A glycine, the second of two in a row, sits in a loop of our target, an Lrp/AsnC family transcriptional regulator from Burkholderiaceae. Having no side chain, it leaves its backbone open to a partner. That partner is an 89-residue helical minibinder. Every structure, gain, loss and tie described here is computed, not measured.

Target: MQASQTQIDAFNSLSTKEISDTQKRIVETFGGDLRLTFTREEIAARVSLKVATVCGRVNELVKAGVLAGRGDTKRPGHRNKEQLIGLPVEVAA

Starting binder, our initial lead: SMRLEIAKRGLEKVFDNGLDEAAIKVLEEAKKYADDEVKKLLQNAINLIQKGDTYLAKLLIKVIMEHEEKTGKNPKALEILLKFFIANA

Substitutions are always in the binder, and each variant is built on the current lead.

## Variant 1: positions 37, 59 and 63

When Glu37Val, Leu59Asp and Val63Lys are introduced, predicted binding declines sharply. The original residues rest against target Val89, Lys24 and Leu87, respectively, but the variant cannot be placed reliably. Two nonpolar contacts become charged, a plausible cost, though no single cause is isolated.

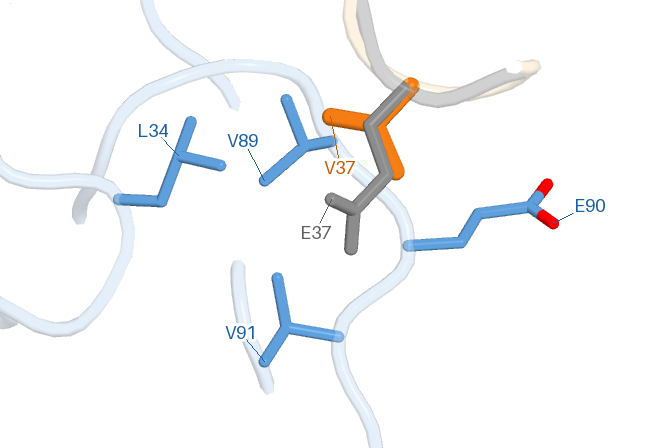
Glu37Val near target Val89, overlaid on the earlier pose, with the old side chain gray, the new one orange and target residues blue. The close-ups each come from a single predicted structure, whose polar contacts are dashed; the text counts only contacts that most of the models share.

## Variant 2: positions 19, 56 and 67

The Leu19Glu, Leu56Met, His67Glu variant is predicted to bind far less tightly than the current lead. Leu19 has no stable target contact and Leu56 only grazes the surface, whereas His67 hydrogen-bonds to the target's Gly32 backbone and lies against Leu34. Losing histidine is the natural suspect, but no dependable pose emerges.

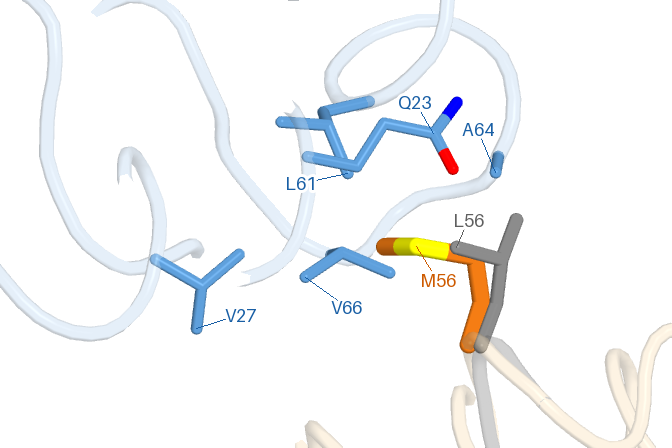
Leu56Met near target Gln23, Leu61, Ala64 and Val66, overlaid on the earlier pose.

## Variant 3: positions 40, 41 and 55

With Lys40Arg, Leu41Ile and Tyr55Thr, the modelled interaction loses strength. Arg40 still skims target Pro88, now also Glu90, and Ile41 keeps leucine's contacts with Pro88 and Val89. The bigger difference is at target Ser20: tyrosine covers it and hydrogen-bonds to its backbone, while threonine scarcely reaches it.

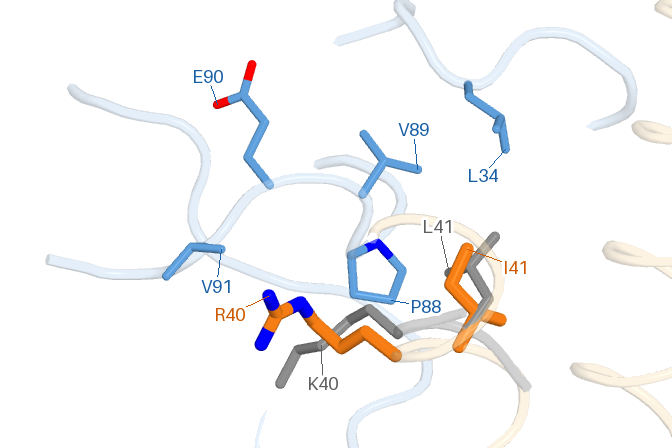
Leu41Ile and Lys40Arg near target Pro88, Val89 and Glu90.

## Variant 4: position 59

When Leu59Glu is introduced alone, predicted binding falls steeply. Leu59 lies against target Lys24, so an acid might seem attractive, yet the complex becomes uncertain. Lysine also has a long hydrocarbon stem, which probably suits a nonpolar neighbor.

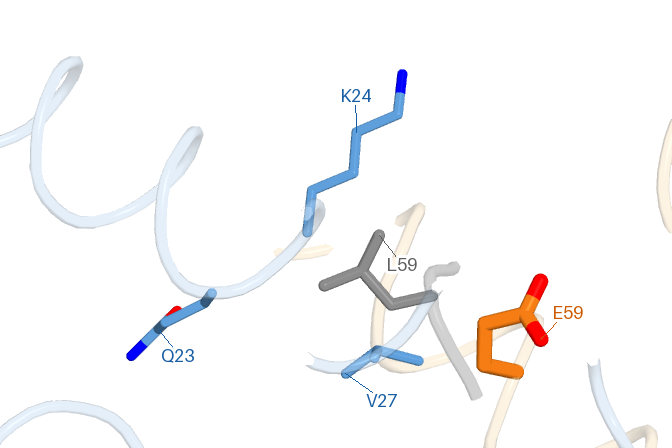
Leu59Glu near target Gln23, Lys24 and Val27.

## Variant 5: position 37

The Glu37Pro variant is predicted to bind much more tightly and becomes the current lead. Both residues touch target Val89, so contacts alone do not explain the gain. Proline may steady the start of helix 3 while removing a charge beside a hydrophobic residue.

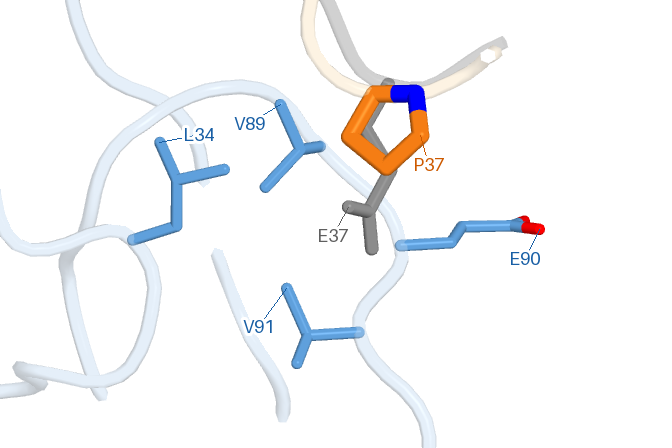
Glu37Pro near target Leu34 and Val89.

## Variant 6: position 66

With Glu66Ile, the modelled interaction gains strength, and this substitution joins Pro37 in the lead. Either side chain only brushes target Gly31 and Gly32. With no new contact to credit, one possibility is that an uncharged residue is easier to shield from water here.

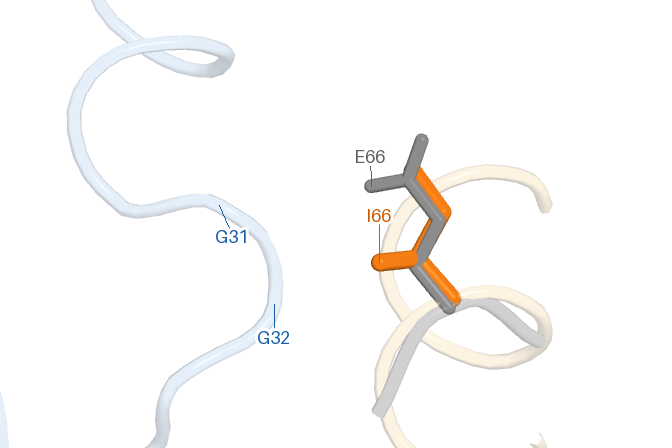
Glu66Ile beside target Gly31 and Gly32.

## Variant 7: position 67

When His67Tyr is introduced, predicted binding drops sharply. Tyrosine still meets target Leu34 but loses both the contact and the hydrogen bond with Gly32. Binder Lys40 also leaves target Pro88. Histidine's compact ring, with its hydrogen-bonding nitrogens, seems better matched to this loop.

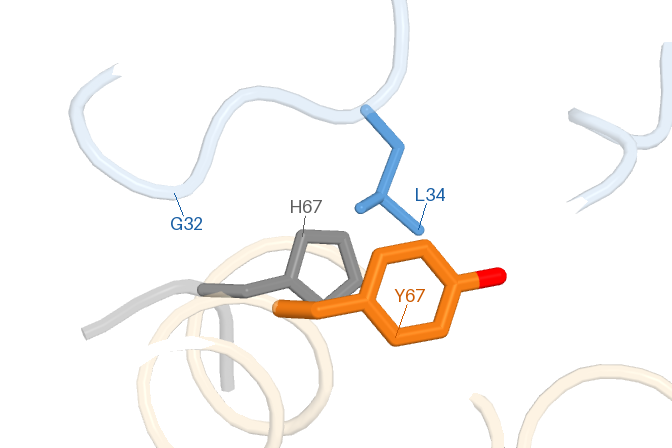
His67Tyr near target Gly32 and Leu34.

## Variant 8: position 40

The Lys40Glu variant is expected to bind far less tightly. In the current lead, Lys40 leans on target Pro88; glutamate finds no lasting partner. The binder shifts, making some new contacts but breaking the hydrogen bonds from its Asn44 and His67 to target Gly65 and Gly32. Repulsion from target Glu90 may contribute.

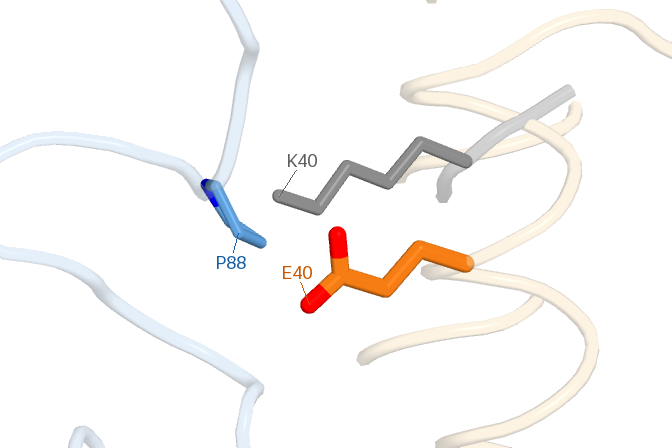
Lys40Glu beside target Pro88.

## Variant 9: positions 41, 48 and 67

With Leu41Trp, Leu48Val and His67Asn, the modelled interaction loses much of its strength, and no convincing arrangement is found. Tryptophan could crowd target Pro88 and Val89, valine could fall short of target Ala64, and asparagine lacks the ring that meets the glycine loop. These possibilities cannot be separated.

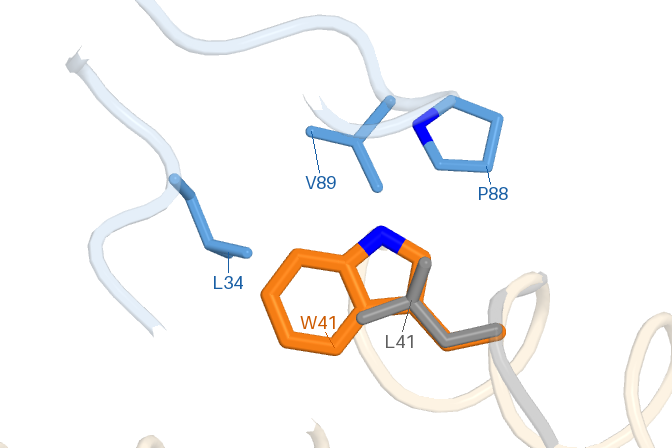
Leu41Trp near target Pro88 and Val89, overlaid on the earlier pose.

## Variant 10: position 88

When Asn88His is introduced, predicted binding holds steady, and the lead is kept. Neither side chain on helix 5 engages the target consistently, which likely explains the tolerance. Binder Lys40 and Leu59 slip from target Pro88 and Gln23 without evident cost.

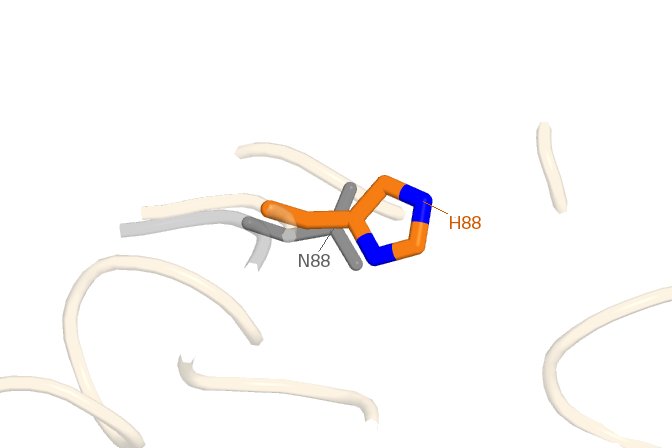
Asn88His, with no target residue close enough to draw.

## Variant 11: positions 37, 62 and 66

The Pro37Leu, Lys62Glu, Ile66Tyr variant is predicted to bind far less tightly. Leu37 reaches target Glu90 as well as Val89, and Tyr66 settles against Gly32, while Glu62 loses lysine's faint contact with Lys24. However, the binder moves: its Leu41 leaves target Val89, and its Asn44 no longer bonds to Gly65. Added local contact may come at the expense of overall fit.

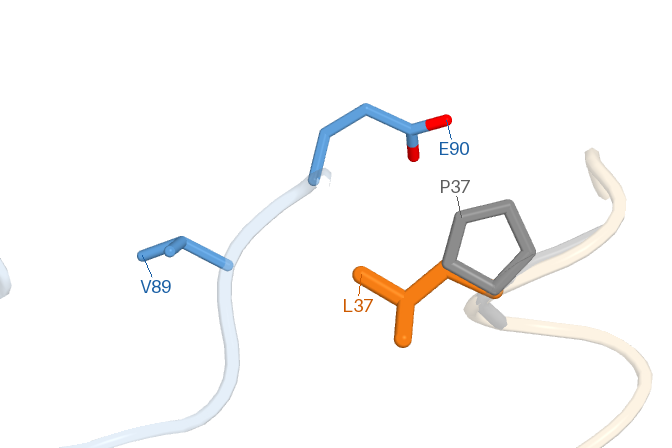
Pro37Leu near target Val89 and Glu90, with the old binder overlaid on the new pose.

## Variant 12: position 55

With Tyr55Phe, the modelled interaction keeps its strength, and the lead stays unchanged. Removing the hydroxyl ends the hydrogen bond to target Ser20, but the ring still covers that residue. The bond appears dispensable, perhaps because water is an equally good partner.

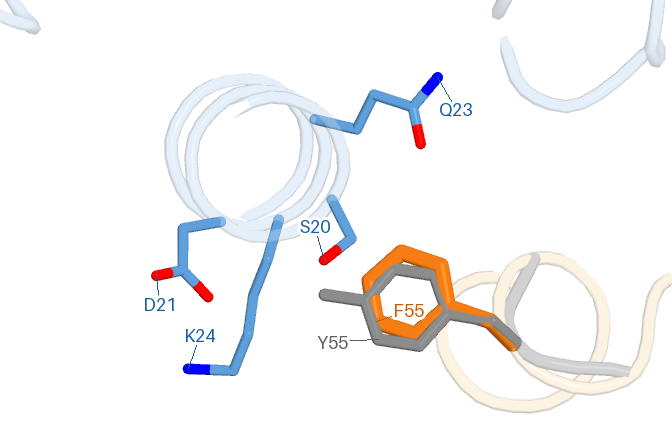
Tyr55Phe near target Ser20, Gln23 and Lys24.

## Variant 13: positions 56, 67 and 70

When Leu56Tyr, His67Gln and Lys70Leu are introduced, predicted binding declines steeply, leaving the binder's placement unresolved. His67 and Lys70 hydrogen-bond to the backbone of target Gly32 and Gly31, and leucine's side chain cannot supply such a bond. Tyrosine's added bulk at position 56 could also interfere.

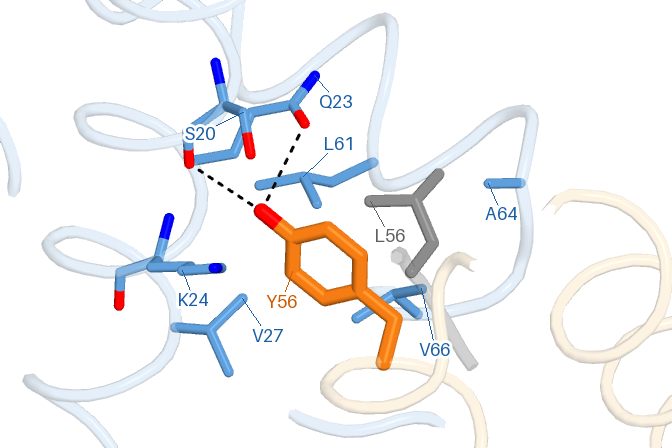
Leu56Tyr near target Gln23, Leu61, Ala64 and Val66.

## Variant 14: position 44

The Asn44Trp variant is expected to bind far less tightly. Asparagine's small amide hydrogen-bonds to the backbone of target Gly65, while tryptophan yields no trustworthy complex. Its large ring probably cannot reproduce that close approach.

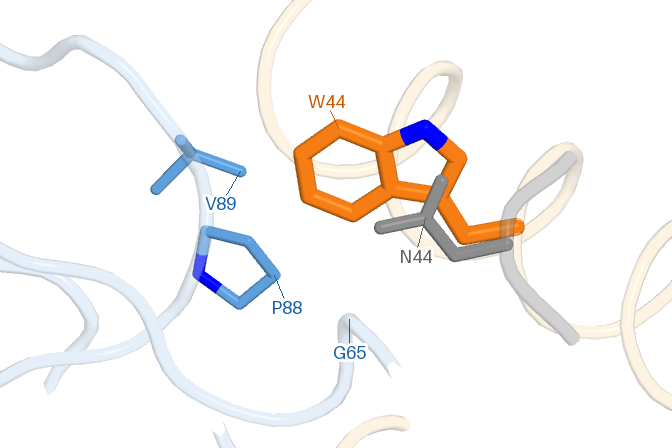
Asn44Trp near target Gly65, Pro88 and Val89.

## Variant 15: positions 37, 66 and 67

With Pro37Asp, Ile66Glu and His67Glu, the modelled interaction weakens greatly. Most contacts survive, and binder Lys62 even gains a salt bridge to target Glu28. But Glu67 lacks the hydrogen bond to Gly32, and both earlier gains are undone. Acids seem poorly suited beside nonpolar side chains and backbone carbonyls.

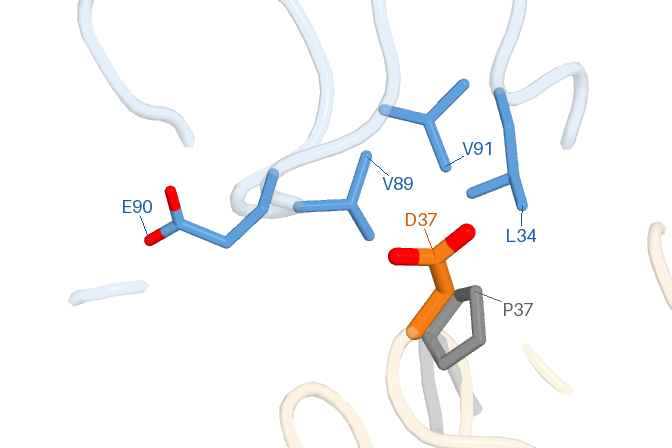
Pro37Asp near target Val89 and Glu90.

## Variant 16: position 55

When Tyr55Thr is introduced alone, predicted binding declines. Threonine hardly reaches target Ser20, and binder Lys62 comes near the like-charged target Lys24, as it also does in variant 3. Since phenylalanine is tolerated, losing the ring probably matters more than losing the hydrogen bond.

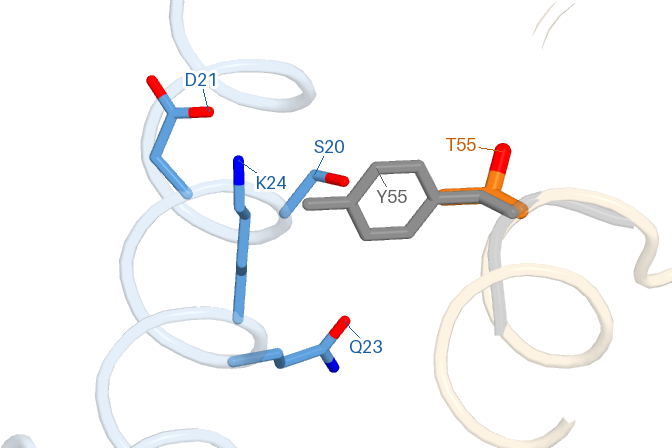
Tyr55Thr near target Ser20 and Lys24.

## Variant 17: positions 55, 62 and 63

The Tyr55Phe, Lys62Tyr, Val63Gln variant is predicted to bind more tightly and becomes the lead. Phe55 still covers target Ser20, and Tyr62 grazes Glu28 instead of Lys24. Gln63 keeps valine's contact with target Leu87, adds Val27 and hydrogen-bonds to the Gly32 backbone. Binder Leu59 and Ile66 settle against target Val27 and Gly32, although binder Lys8 nears the like-charged Lys24. Because Tyr55Phe alone is neutral, the gain probably involves position 62 or 63, but neither is tested separately.

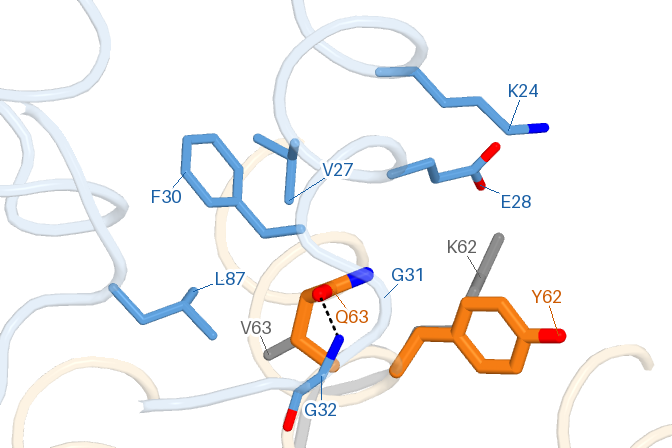
Val63Gln and Lys62Tyr near target Val27, Glu28, Gly32 and Leu87.

## What the target asks of a binder

The best design carries Glu37Pro, Tyr55Phe, Lys62Tyr, Val63Gln and Glu66Ile. It has a confidently modelled interface and is predicted to bind much more tightly than the starting binder.

Final binder: SMRLEIAKRGLEKVFDNGLDEAAIKVLEEAKKYADDPVKKLLQNAINLIQKGDTFLAKLLIYQIMIHEEKTGKNPKALEILLKFFIANA

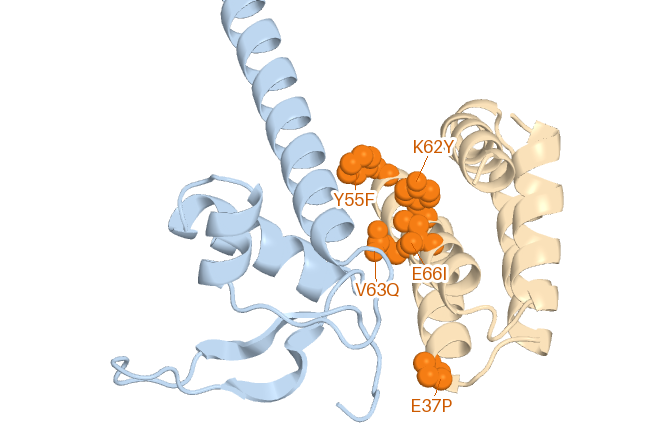
The final complex, with the target pale blue, the binder pale orange and side chains that differ from the start as orange spheres.

The predictions favor hydrogen bonds to the backbone of the target's glycines: binder His67 and Gln63 to Gly32, Lys70 to Gly31, and Asn44 to Gly65. Of these, His67 and Asn44 have the support of single substitutions.

Around those bonds, the models favor mostly nonpolar contacts: binder Pro37 and Leu41 against the target's Pro88–Val89 loop, Leu48 against Ala64, an aromatic ring at 55 over Ser20, Leu59 along Lys24, and Ile66 beside Gly32. They argue against acids at binder positions 37, 40, 59 and 66, a small residue at 55, a bulky one at 44, and replacing His67.